# A helical minibinder against a cytidyltransferase-like domain

The target is a cytidyltransferase-like domain-containing protein from Pseudomonadota: MTILCEIAELQALATSYRTEGLVVGLCHGCFDIVHLGHIHHLRQASSLVDRLFVSITADEFVKKGNGRPIFSDRVRAEFIASIRYCSHAIVNHSATAEPVISALRPDVFFKGADYSSSTDPRVKAERLLVHSNGGRVTCTDGLVMDSTSRIAQVIMS

The starting design is a minibinder of 84 residues: SLAEIYFEDLRELFSVQGINSADELSDALSQDLRYYLELKDDDDDDDDIDKLVKIFRKKLVKMFKENGGDIDKTIKLFVEILLQ

Structure prediction before any mutation:
Amino acid sequence: MTILCEIAELQALATSYRTEGLVVGLCHGCFDIVHLGHIHHLRQASSLVDRLFVSITADEFVKKGNGRPIFSDRVRAEFIASIRYCSHAIVNHSATAEPVISALRPDVFFKGADYSSSTDPRVKAERLLVHSNGGRVTCTDGLVMDSTSRIAQVIMS
Amino acid sequence: SLAEIYFEDLRELFSVQGINSADELSDALSQDLRYYLELKDDDDDDDDIDKLVKIFRKKLVKMFKENGGDIDKTIKLFVEILLQ
């Protein structure tokens, strides 16, 4: 089962995995149209843990506009769960990852490459919560390309 | 190879999402490029990223027409560009 309906299911799985001595990871995001950038992010995260949970932001907490979701949160969770690197997906009914972090107590919380430049106090609160539970926060890298200039050269060729 | 793995993963993911027209494919791949460029932004202007993504989208549409509307070939080329 790769999609979890309730946070209690996530807690039960997390407890079972820890009893087995498995390392548990968490990725969190909106996951609009799921594409190669998301696949690469999840592959990197899954390589560092034994079980990877993915939290998908519920529809009511997603900003509309250029990043607006084309698909509902349940459908977005189904897309994420179809990716081989995802162990379990859950829809998170909160503006932040804190409810999932509290329930899961991940050993590793994965953030995208822009994490280090973020001044969002919600990001700081999530980091502190992960650390207070004994976990760590790790950034994944994007796909390897040298620079915007080199990407432009490839595109223009 | 990693390129083959990612091609299969992305092809399946777009199929599950119902992305199968030239416009849908071009938009999805262009959004992926924008995400990647924004992660690599070391002081690049957002206008420069917008211009590059627009050029890329036009190139994708042209490639799609030239290869007879072959979705798989277009996805494979995109993956190869990003994994250089």

The site spans two neighbouring parts of the target. One includes the loop V34–H35, the helical residues L36, I39 and F79, and the loop I83–Y85. The other runs from L143 through the target's last helix to S157. Binder helix 1 lies mostly along the first part, helices 3 and 4 meet the second, and helix 2 reaches both.

All structures here are computed, and every statement about binding rests on a prediction for the interface, with nothing measured. Each mutant is made from the running best and compared with it.

(1) K59->S, in binder helix 3, leaves predicted affinity about the same. The lysine hydrogen-bonds to the backbone of target I155, M156 and S157, whereas the short serine only grazes I155. These bonds at the end of the target chain appear dispensable, perhaps because water can replace them. The starting design remains the running best.

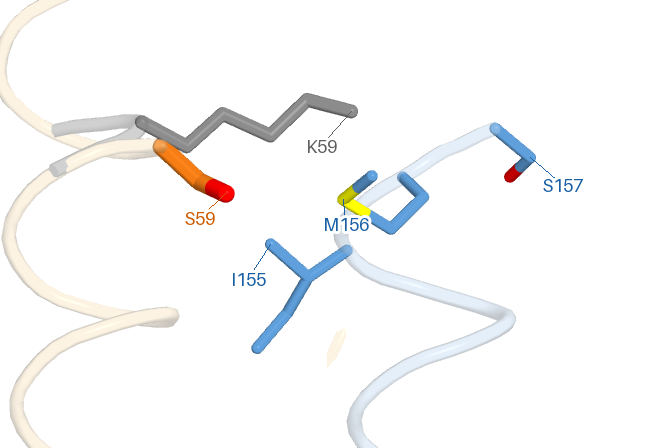
Binder K59->S beside target I155, M156 and S157, with the old side chain gray, the new one orange and the target's residues blue. Only one of the repeated predictions is pictured each time, with dashes for its possible hydrogen bonds; a bond that most other predictions lack is treated as absent in the text.

(2) With F14->Y in helix 1, predicted affinity is essentially unchanged. The phenylalanine only brushes target V34 and H35, and the tyrosine brushes V34. The added hydroxyl finds no partner on the target, and the change is not kept.

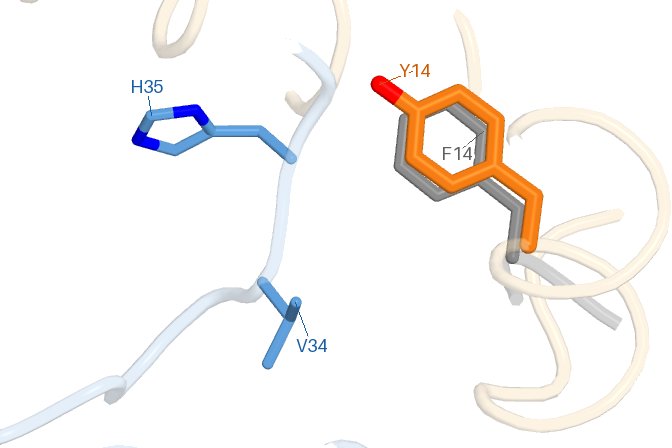
Binder F14->Y with target V34 and H35.

(3) The helix 2 mutant D32->Q is expected to be a much stronger binder. The aspartate hydrogen-bonds to target H35 and to the backbone of target L36. Glutamine gives up the bond to H35 but still rests against that residue and keeps the backbone bond. Helix 1 also adjusts: binder Y6 leaves target I39 and H40 and bonds to the backbone of V144, binder L2 reaches V144, and binder D9 gains a salt bridge to target R43. A longer, neutral side chain may be easier to bury here and may let the binder settle differently. This mutant becomes the running best.

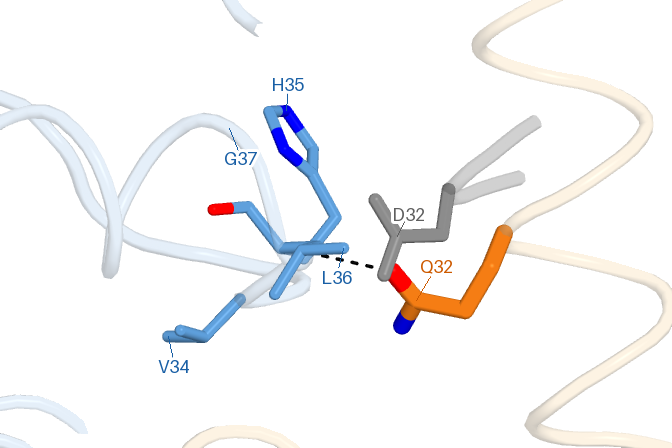
Binder D32->Q with target V34, H35, L36 and G37.

(4) L82->W, in helix 4, sharply decreases predicted affinity. The leucine lies against target M145, and its backbone bonds to that of target D146. Tryptophan adds contact with target L143, but the backbone bond disappears, as do the contacts of binder L33, L37 and L52 with target I155, T148 and A152, respectively. The rigid, bulky ring probably disturbs the fit against the target's last helix. The change is dropped.

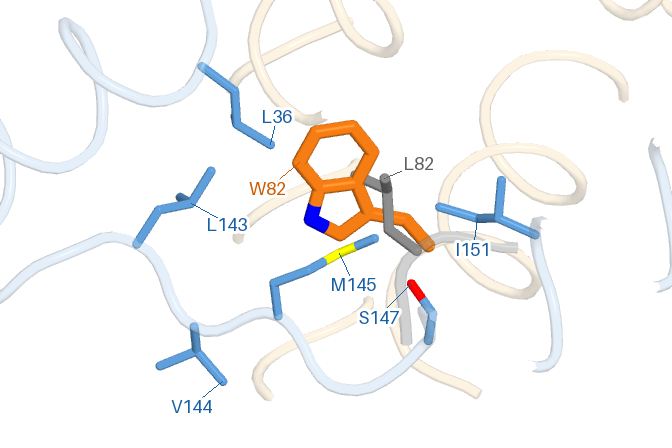
Binder L82->W with target L36, L143, V144, M145, S147 and I151.

(5) Combining Q17->V, F56->Y and L83->F gives what is expected to be a much weaker binder. Position 17 in helix 1 still meets target F79, and position 56 in helix 3 still meets target I155. F83 presses on target V144 and M145, which the leucine scarcely reaches. Nonpolar contact grows, yet binder D9 loses its salt bridge to target R84. That loss may matter, but no single change can be blamed, and none is kept.

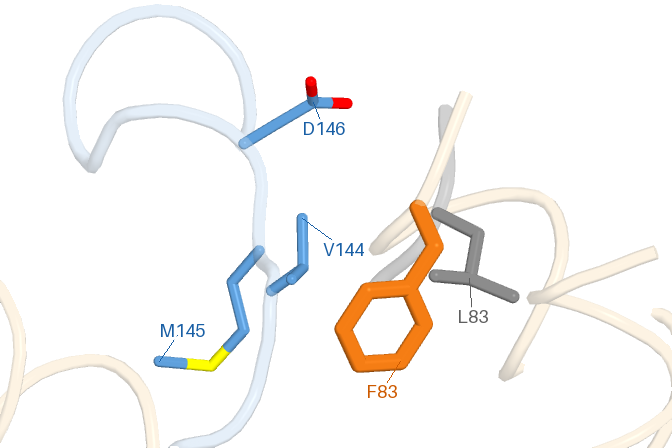
Binder L83->F with target V144, M145 and D146.

(6) L52->Y in helix 3 makes little difference to predicted affinity. The leucine covers target A152, I155 and M156, and the tyrosine retains A152 and M156. There seems to be room for a ring here, but no advantage in one. The running best stands.

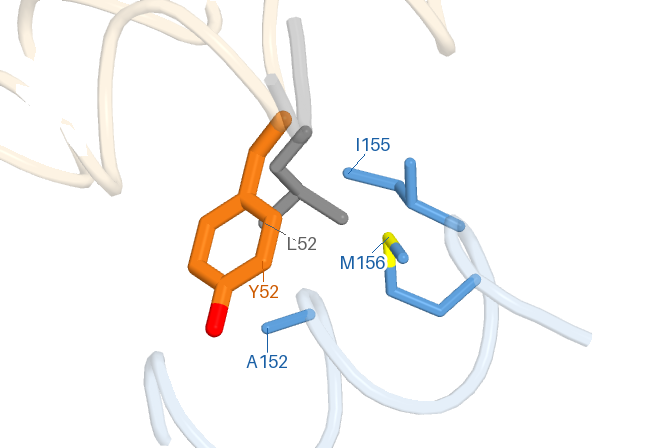
Binder L52->Y with target A152, I155 and M156.

(7) On making L13->F in helix 1, predicted affinity decreases greatly. The leucine fits among target V34, H35 and I39. Phenylalanine leaves H35 and extends to F79 and I83, at the expense of its neighbours: binder V16 loses F79, and binder E12 loses both I83 and a hydrogen bond to the backbone of target R84. The ring appears too large for a space that leucine already fills, so leucine stays.

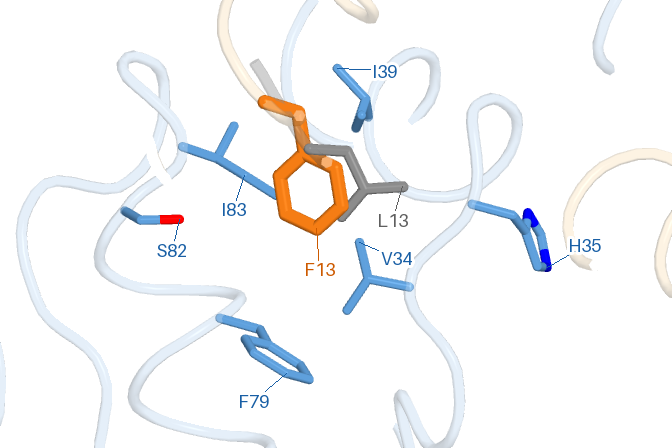
Binder L13->F with target V34, H35, I39, F79, S82 and I83.

(8) The L82->M mutant is expected to bind about as well as the running best. Methionine keeps the contact with target M145 and the backbone bond to D146, and also reaches I151. Set beside the tryptophan mutant, this suggests that the position accepts a flexible nonpolar chain but not a broad ring. The change is not carried forward.

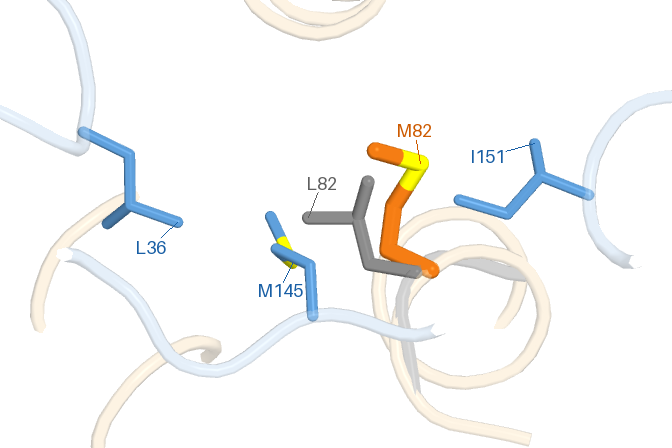
Binder L82->M with target L36, M145 and I151.

(9) Y6->L in helix 1 brings a large decrease in predicted affinity. The tyrosine lies against target L36 and L143 and hydrogen-bonds to the backbone of V144. Leucine keeps only L143, and binder L2 also loses its hold on V144. Tyrosine probably suits this spot because it both covers nonpolar surface and bonds to the backbone, tying the two parts of the site together. It is retained.

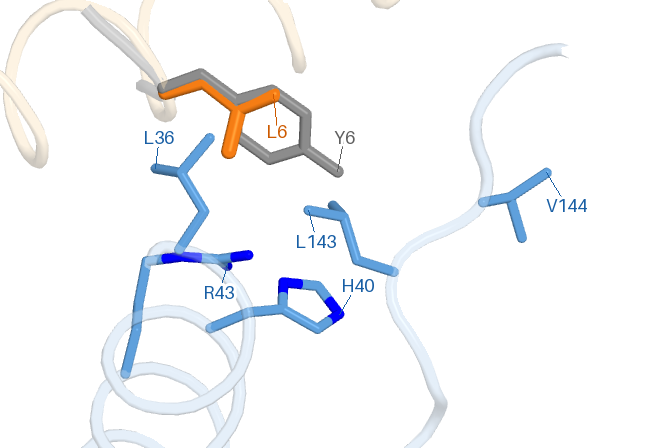
Binder Y6->L with target L36, H40, R43, L143 and V144.

(10) Predicted affinity holds roughly steady with L52->K. Lysine keeps the leucine's contact with target I155 but not those with A152 and M156, while nearby binder residues gain some contacts and lose others. Tolerance of both tyrosine and lysine suggests a partly exposed position, where a charged tip can reach water. The running best is unchanged.

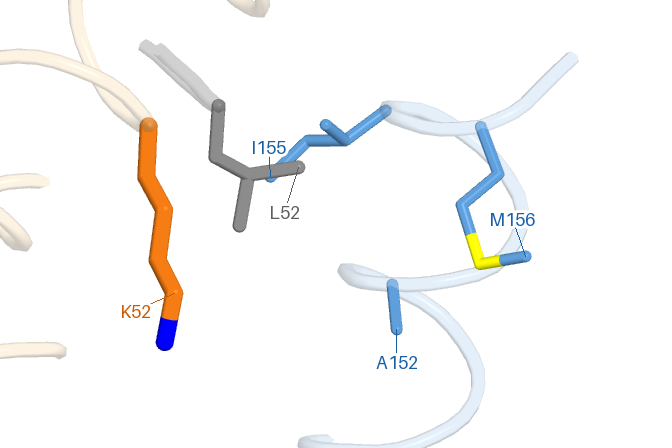
Binder L52->K with target A152, I155 and M156.

(11) K40->R, in helix 2, is neutral for predicted affinity. The lysine lies against target T148, and the arginine against M145 instead. One long, positive side chain seems to serve as well as the other, and the lysine stays.

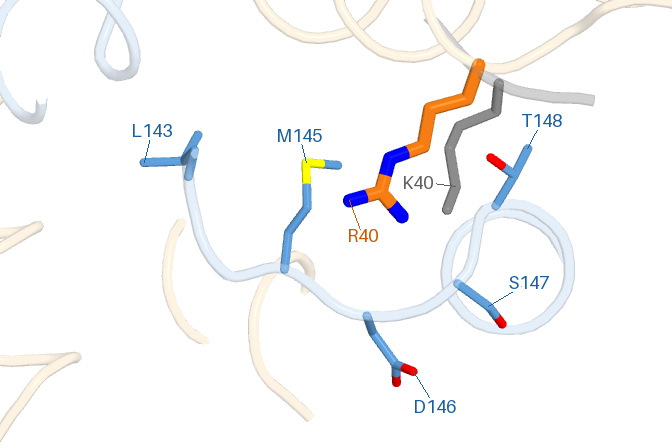
Binder K40->R with target L143, M145, D146, S147 and T148.

(12) With Q31->Y in helix 2, predicted affinity increases. The glutamine hardly reaches target I33, whereas the tyrosine ring rests on it. Binder I81 also gains contact with target I155. Covering a nonpolar residue at the rim of the site is a plausible source of the gain, and this mutant becomes the running best.

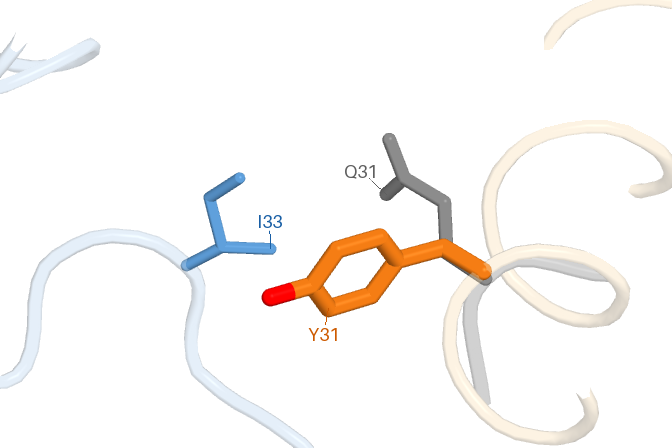
Binder Q31->Y with target I33.

(13) The mutant carrying Y36->L, L39->R and D41->A is expected to be a stronger binder. In helix 2, binder Y36 hydrogen-bonds to the backbone of target L36 and G37 and lies against L143 and M145. Leucine keeps only the nonpolar contacts. Binder positions 39 and 41, the latter in a loop, make no lasting contact with the target before or after. Elsewhere, binder L37 gains target I151 and binder Q84 gains V154, while binder L13 loses H35. The tyrosine's bonds seem unnecessary in this combination, but the credit cannot be divided. All three changes enter the running best.

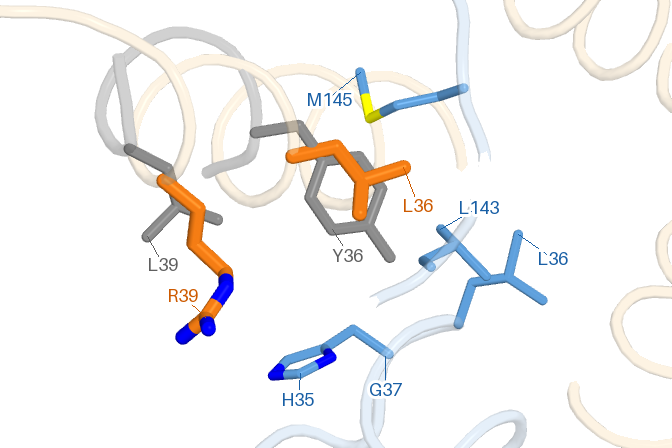
Binder Y36->L and L39->R with target H35, L36, G37, L143 and M145.

(14) E8->Q in helix 1 has no appreciable effect on predicted affinity. Both side chains only skim target R84, so the negative charge presumably contributes little from this position. The change is not kept.

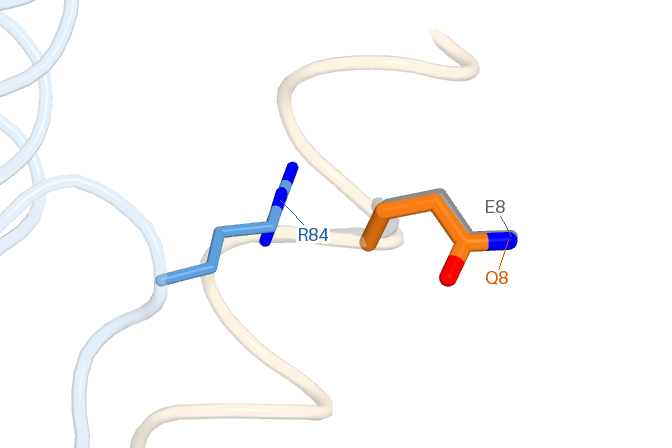
Binder E8->Q with target R84.

(15) Together, Y6->F, L37->Y and L52->N decrease predicted affinity steeply. Lacking the hydroxyl, F6 makes no bond to the backbone of target V144, and it exchanges L143 for contacts with H40 and V144. Y37 meets target A152 in place of T148 and I151, and N52 retains only I155. The loss of the V144 bond echoes the Y6->L mutant, although the other changes may share the blame. All three are discarded.

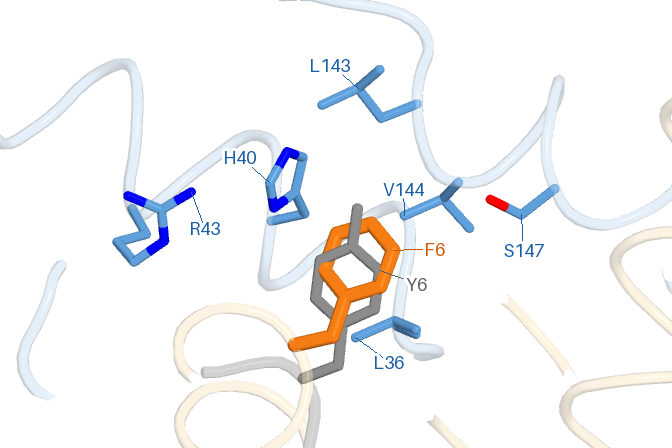
Binder Y6->F with target L36, H40, R43, L143, V144 and S147.

(16) A far weaker binder is expected from D9->Y, Q32->S and K59->S. In the running best, D9 forms salt bridges with target R43 and R84 and a hydrogen bond with Y85, while Q32 bonds to the backbone of target V34 and L36. K59 bonds to the backbone of target I155 and S157. The mutant cannot be placed reliably on the target, so its contacts are unknown. Since K59->S alone is tolerated in the starting design, suspicion falls on the lost charge at 9, the shortened side chain at 32, or both. The running best stands.

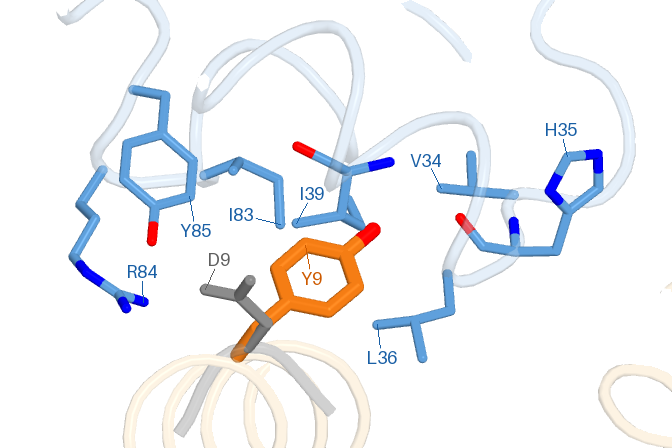
Binder D9->Y, with the mutant laid onto the earlier design's pose, beside target V34, H35, L36, I39, I83, R84 and Y85.

(17) For I81->P in helix 4, predicted affinity decreases. The isoleucine lies against target I155, whereas proline only grazes R150. Helix 1 shifts as well: binder Y6 turns to target I39 and H40, giving up L143 and the bond to V144. Proline lacks the backbone NH that a helix uses, so it may distort helix 4 as well as removing a nonpolar contact. The change is dropped.

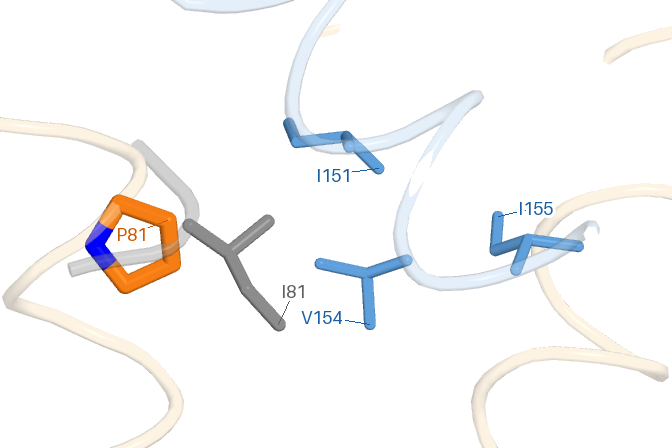
Binder I81->P with target I151, V154 and I155.

The best design overall is mutant 13, which carries Q31->Y, D32->Q, Y36->L, L39->R and D41->A. It is expected to be a much stronger binder than the starting design, and its interface is modelled with confidence. Its sequence is: SLAEIYFEDLRELFSVQGINSADELSDALSYQLRYLLERKADDDDDDDIDKLVKIFRKKLVKMFKENGGDIDKTIKLFVEILLQ

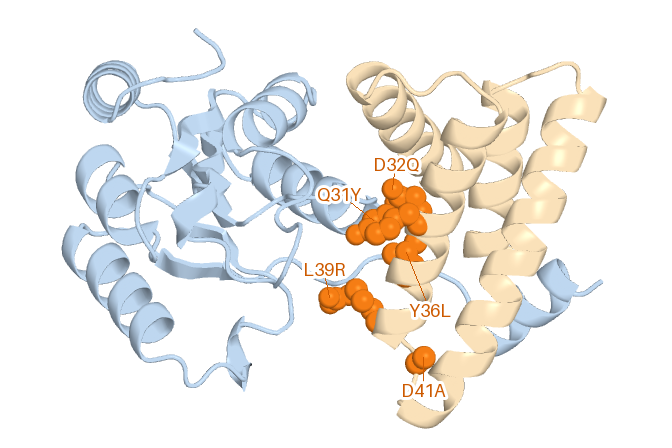
The whole final complex, with the target pale blue, the binder pale orange and the side chains that differ from the start as orange spheres.

For this target, the predictions favor a snug nonpolar interface with well-placed bonds to the target backbone. The clearest preferences are glutamine over aspartate at binder position 32, beside target H35 and L36; tyrosine at 6, bonding to target V144; leucine over phenylalanine at 13, against target V34; and tyrosine at 31, over target I33. Aspartate at 9, between target R43 and R84, and leucine at 36, against target L143 and M145, also look suitable, though both are tested only in combination.

Along the target's final stretch, the predictions favor isoleucine over proline at binder position 81 and accept leucine or methionine at 82. Binder positions 8, 14, 40, 52 and 59 tolerate the single changes tried. The things to avoid are bulky rings at 13 and 82, proline at 81, and changes that cost Y6 its backbone bond or D9 its salt bridges. A larger side chain appears to help where it covers free surface, and to hurt where it displaces its neighbours.